The target was a putative restriction endonuclease domain-containing protein from Streptomyces, possibly a single domain of it.

Target sequence: MRRFEQFDAAFPDYHAEMIDGEVCLSTSVASAHGQMVVSIAAQLMSERCVMTKVDTVYKGWHGLTLLRPDIAVVDSSYRRTRLAKFPAAEIILVGEIVSESNPENDTEKKVRKYALAGIPYYLIVNPIVGKCLLYSLPSGEHYRASLETDFGEPVPIGEPIGATLDTSALYIY

Its site comprised one face of the N-terminal helix, an exposed strand edge and nearby loops. The binder was a 72-residue minibinder.

Starting sequence: SSFSEELRRAFLRAIERKAPRNDEEVLNLFLEVTKALIAEVRRREGPKDTFRFNDAIFEIGRELAEEIRRRQ

The predicted pose of the binder on its target:
């Protein structure tokens, strides 16, 4: 953890993540990425605490994993919290926007990590092909359910989120 | 990955050449080597926006720098 913080501080123009002892540095994303994040996060904020790019730490897991999901949803009791690193066990949903800058993206590794952490929902928004993929019902290193939709189709998310995402503002880029 | 191996090699070679005097200088050298290698890879292979490396590389270099300092 302290070593990762040194790497992160040394590369202020990069987004950094660490998975199983490997640091991944990615450059800035298109402004459209931020638009996607805001479009989704705004719909989830009314009853939950929604965060972006927060350090997520997995306690008691094989080795230390630190991820920075684009979207993280936790219980509203965490509003105004000062946690620098958020435990994965408290996260209800993570959302990530796929980017062209990560063609060797470890999406399969992240799916396994989020499922093993017991995160109820993992939403993948892919603006390259115009699709959303929602994983649910974590079991071990996988999710037992998935729903794939095109942009423009609603994405129903069950309890405890209990919301249906309107994806009509998402676009291919 | 090949970037991770290239970074390790370049960083350790830079430490041997520069003999950094403390951890701050080791970190600054790591930053400089990493940025230079990213630039070289982009010239060589075209646009590339993601770079991966083993997080142990910095500590290996720091330990080497301490060993060099002890010999002097």

In the starting model, binder helix 2 lay against target F7, A10, F11 and Y14. A short binder strand paired with the target's, F51 and F53 making backbone hydrogen bonds to target L25 and V23, while binder helix 3 met target R3, M18 and G21. All structures and binding effects here, however plausible, were computed and not measured.

## Variant 1: F58N

F58, in binder helix 3, rested against target R3. Changing it to asparagine lowered predicted binding, and the starting design remained the incumbent. The variant could not be placed reliably on the target, so its contacts were unknown. A small polar amide probably could not replace the ring's nonpolar surface.

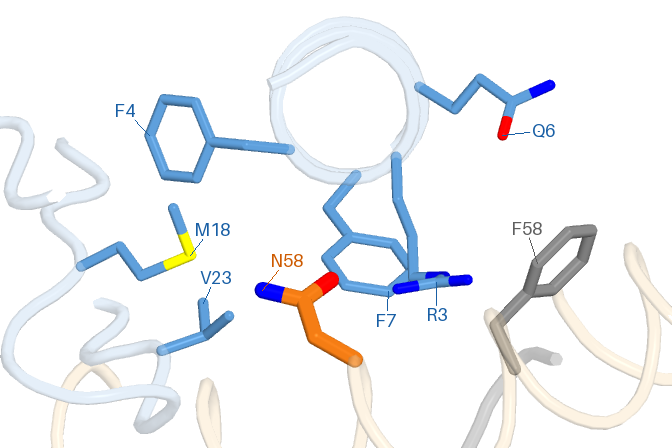
F58N laid onto the incumbent's pose near target R3, Q6 and F7, with the old side chain gray, the new one orange and target residues blue. In every panel, a dashed line is a polar contact in that particular model; only those that persist from model to model count as bonds in the text.

## Variant 2: F58L

The same ring beside target R3 was exchanged for leucine. Taken on its own, F58L appeared neutral for predicted binding and was not kept. L58 still touched target R3, while binder R62 came close to that like-charged residue. An aliphatic side chain seemed able to stand in for the aromatic one.

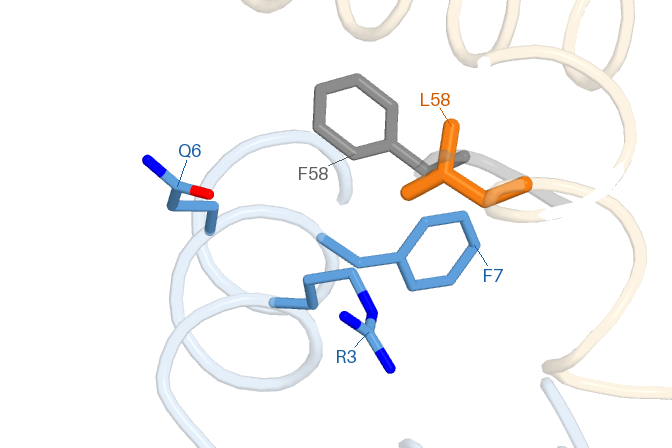
F58L beside target R3, Q6 and F7.

## Variant 3: L31I

L31, in binder helix 2, touched target A10 and was mutated to its isomer, isoleucine. This variant was predicted to bind better and became the incumbent. I31 reached target F7 and F11 as well as A10, and binder T34 also gained contact with F7. Branching nearer the backbone probably fitted this hydrophobic patch more closely without adding bulk.

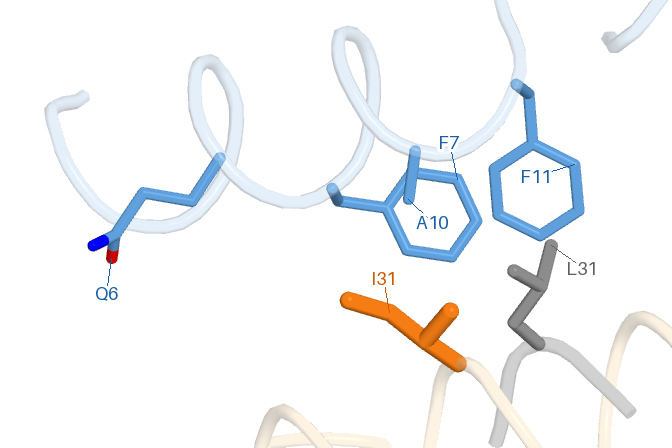
L31I with target Q6, F7, A10 and F11.

## Variant 4: R52N

R52, on the binder strand, lay against target E22 and C24 and formed salt bridges with target E22 and D106. Modelling of R52N gave essentially unaltered binding, so arginine stayed. N52 retained only the C24 contact, while binder T50 gained a hydrogen bond to target S101. That bond may have offset the loss, or the salt bridges may have been worth little in this design.

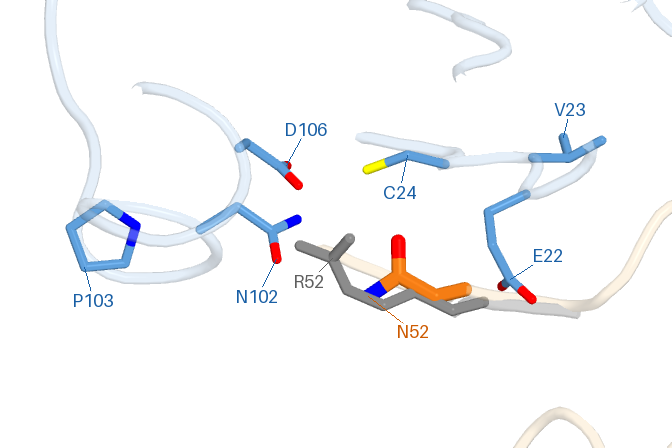
R52N near target E22, C24 and D106.

## Variant 5: F58S

Serine replaced binder F58, the helix 3 ring leaning on target R3. The predicted effect on binding was strongly unfavorable, and the mutation was dropped. No dependable bound arrangement emerged. With leucine tolerated, asparagine worse and serine much worse, the position appeared to need nonpolar bulk, whether to meet R3 or to support the binder's own fold.

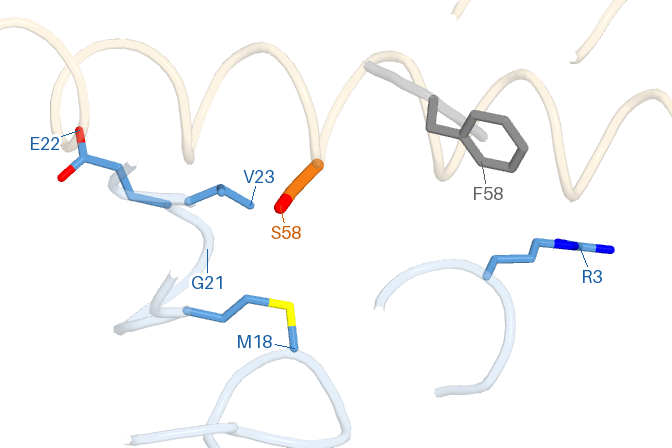
F58S laid onto the incumbent's pose, with target R3, M18 and V23.

## Variant 6: D55W

In the incumbent, D55 of binder helix 3 touched target G21 and shared a backbone hydrogen bond with it. Predicted binding placed D55W far above the incumbent, and it was carried forward with L31I.

W55 kept both G21 interactions and spread across target R3, F4, F7, M18 and V23. Binder L27 gained contact with target F7, and binder N54 touched and hydrogen-bonded to target E22, which binder R52 released. Binder D49 also no longer sat near the like charge of target E100. The likeliest source of the gain was the large indole covering hydrophobic surface between the target's helix and strands, a poor setting for a short carboxylate.

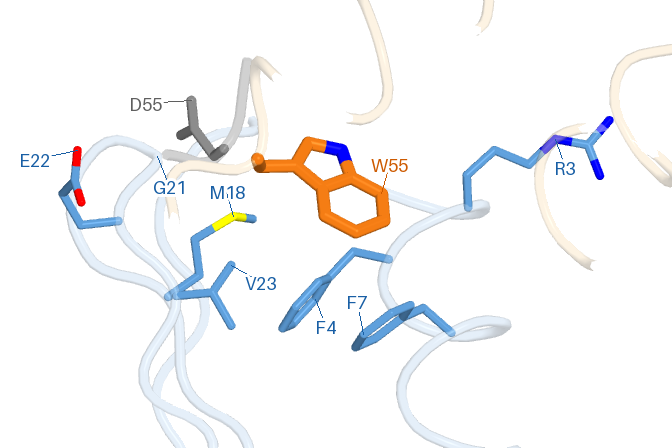
D55W among target R3, F4, F7, M18, G21 and V23.

## Variant 7: T50F

T50, on the binder strand, touched target S101. With phenylalanine there, predicted binding went up, and T50F joined the incumbent. F50 lay against target C24, S26, E100 and S101. Binder D49 added a hydrogen bond with target T27, although binder W55 lost its contact with target V23. The ring probably bridged the target's strand and neighboring loop, a span too wide for threonine.

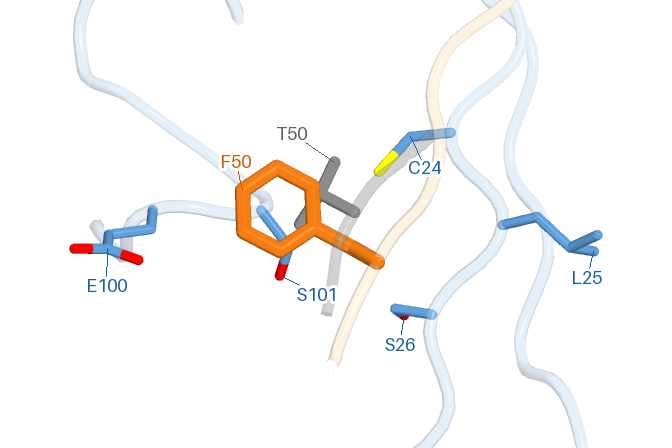
T50F with target C24, S26, E100 and S101.

## Variant 8: K35L

K35, in binder helix 2, lay against target F11 and hydrogen-bonded to the backbone of target A10. By itself, K35L appeared to disfavor binding heavily in the prediction, so lysine was retained. The complex was too uncertain to read contacts from. Lysine offers both a nonpolar stem and a hydrogen-bonding tip, and leucine's lack of the latter may have explained the drop.

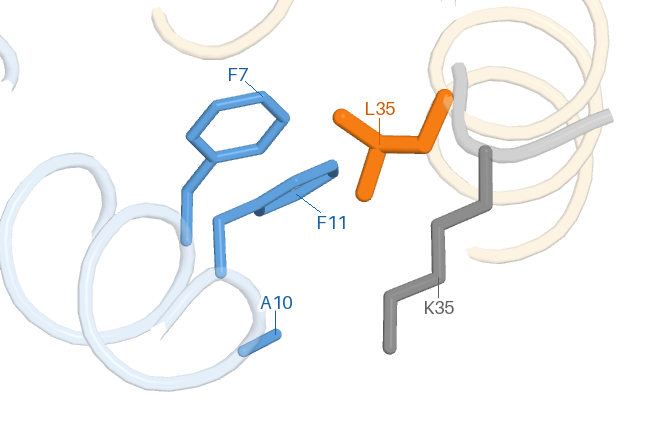
K35L laid onto the incumbent's pose, beside target F7, A10 and F11.

## Variant 9: R52E

Binder R52 now touched target C24, hydrogen-bonded to the backbone of target E100 and S101, and formed a salt bridge with target D106. The charge-reversed R52E variant was predicted to bind far worse and was set aside. It gave no trustworthy pose. Because neutral asparagine had been tolerated, albeit in an earlier incumbent, repulsion from target E22, E100 and D106 seemed a likelier cause than the loss of arginine alone.

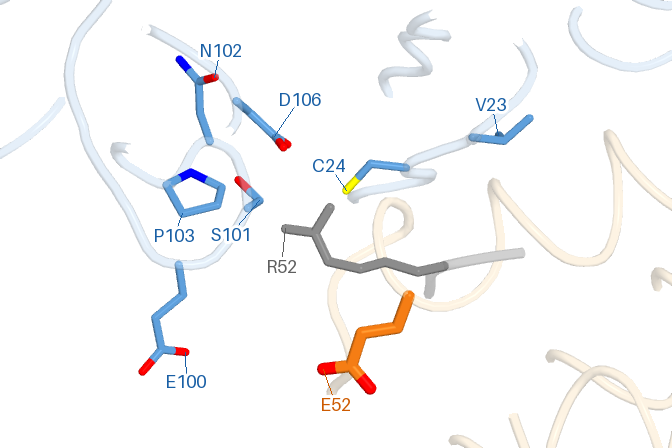
R52E laid onto the incumbent's pose, near target C24, E100, S101 and D106.

## Variant 10: I31F

Binder I31, nestled against target F7, A10 and F11, was enlarged to phenylalanine. The model returned impaired binding, and isoleucine stayed. F31 kept those neighbors and added target Q6. Elsewhere, binder D23 formed a salt bridge with target R3 and binder W55 regained target V23, while binder D49 lost its hydrogen bond to target S28. Alongside the leucine result, this suggested that shape mattered more than reach, with the ring perhaps too bulky to seat well.

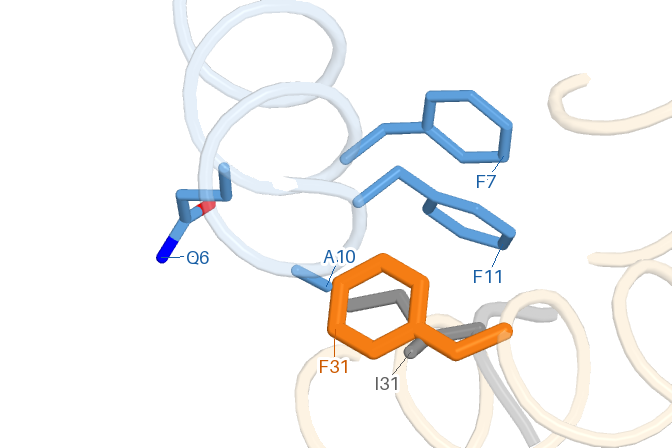
I31F against target Q6, F7, A10 and F11.

## Variant 11: W55D

Binder W55 covered target R3, F4, F7, M18 and G21. Its reversion to aspartate was evaluated, and the computed call was strongly unfavorable, leaving tryptophan in place. D55 held only the contact and backbone hydrogen bond with G21.

Binder E24 lost its salt bridge to target R3, binder L27 left target F7, and binder D49 gave up a hydrogen bond with target T27. New salt bridges, from binder D23 to target R3 and binder R52 to target E22, apparently did not compensate. The result supported the value of burying the indole, this time with F50 present.

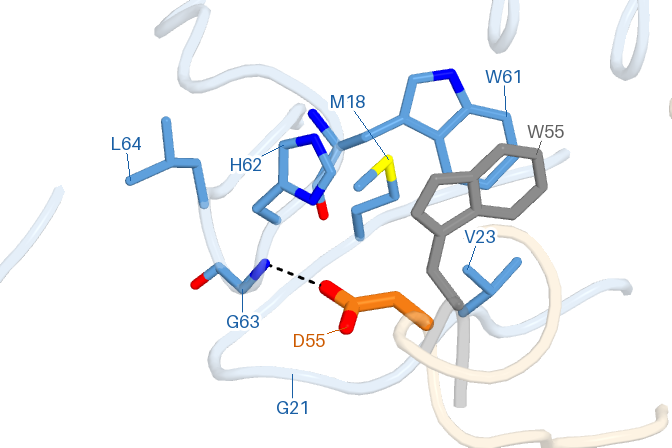
W55D with target M18, G21 and V23.

## Variant 12: E24Q

E24, in binder helix 2, formed a salt bridge with target R3, and glutamine offered a similar shape without the charge. E24Q fell below the incumbent in predicted binding and was not adopted. Q24 only grazed target R3 and Q6, although binder W55 regained target V23. With size nearly unchanged, the missing charge pair was the probable cause.

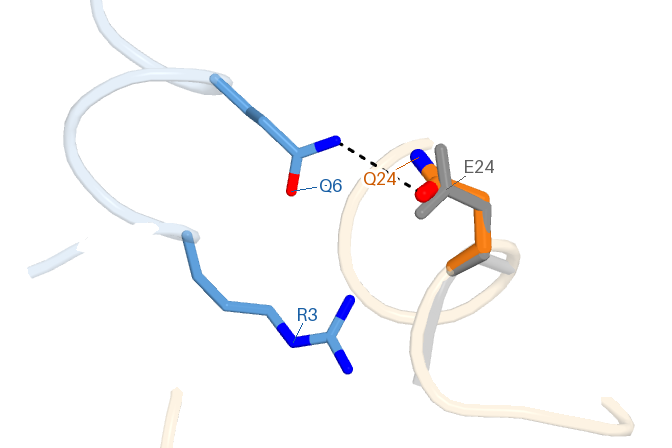
E24Q beside target R3 and Q6.

## Variant 13: D49E

D49, in the loop before the binder strand, hydrogen-bonded to target T27 and S28. When it was lengthened to glutamate, expected binding went down, and the incumbent stood. E49 kept the backbone-to-backbone bond with T27 but lost the other hydrogen bonds and approached the negative charge of target E100. The extra methylene probably carried the carboxylate past its partners and into a repulsive spot.

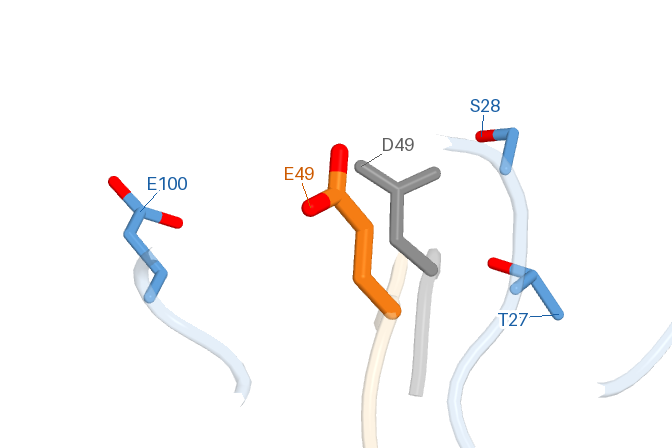
D49E near target T27, S28 and E100.

## Variant 14: R52M

Methionine replaced binder R52, which touched target C24 and bonded with target D106 and the backbone of E100 and S101. In isolation, R52M appeared to weaken modelled binding, and it was not retained. M52 rested on target E22, C24 and P103 with none of those polar bonds. Binder D49 also lost its bond to target S28, and binder F50 its contact with target E100. Given the asparagine and glutamate results, this acidic region seemed to prefer a polar partner without negative charge.

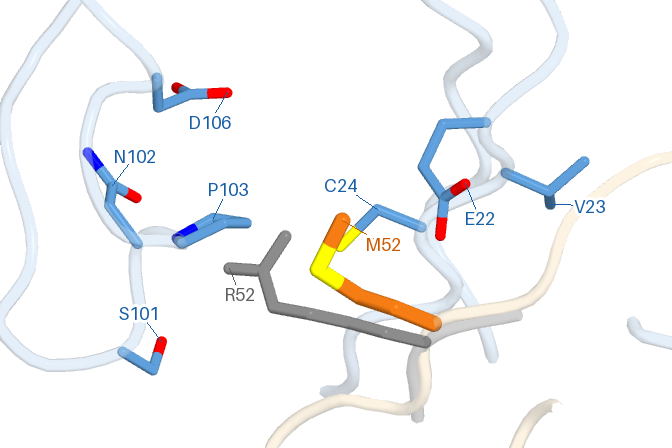
R52M with target E22, C24, P103 and D106.

## Variant 15: L27W

L27, in binder helix 2, sat against target Q6 and F7. The L27W variant was predicted to bind worse, so leucine was kept. W27 added target R3 to those contacts, binder I38 reached target F11 and binder W55 regained target V23, while binder D49 lost its bond to target S28. The contacts did not clearly explain the decline, though the larger side chain may have shifted the binder's seating.

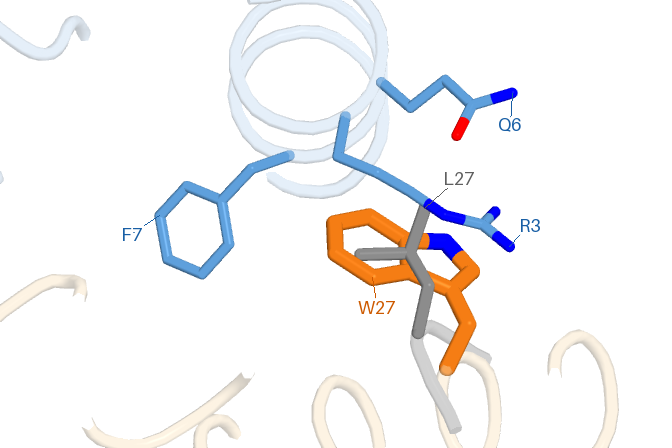
L27W beside target R3, Q6 and F7.

## Final design and target preferences

The best design overall was L31I/T50F/D55W, which was predicted to bind far better than the start and had a confidently modelled interface.

Final sequence: SSFSEELRRAFLRAIERKAPRNDEEVLNLFIEVTKALIAEVRRREGPKDFFRFNWAIFEIGRELAEEIRRRQ

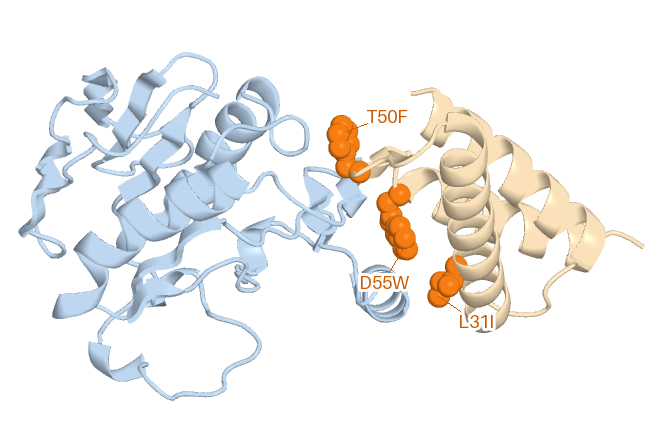
The whole final complex, with the target pale blue, the binder pale orange and the L31I/T50F/D55W side chains as orange spheres.

The predictions favored a binder that paired its backbone with target G21, V23, L25 and T27, through positions 55, 53, 51 and 49, and covered the adjacent hydrophobic surface. Tryptophan at binder position 55, against target F4, F7 and M18, gave the largest gain. Phenylalanine suited position 50, isoleucine suited 31, and either phenylalanine or leucine served at 58. Binder F30, T34, I38 and R42 lined target F7, F11 and Y14, but were not varied.

Around that core, the predictions favored specific polar side chains on the binder: E24 opposite target R3, K35 at the backbone of target A10, the short D49 beside target T27 and S28, and R52 facing target D106, where asparagine was also tolerated in an earlier design. They argued against small polar residues at 58 or aspartate at 55, glutamate or methionine at 52, removing the charge at 24 or 35, and lengthening the acid at 49. Larger aromatic residues were favored at 50 and 55, but at 27 and 31 the predictions preferred compact aliphatic side chains.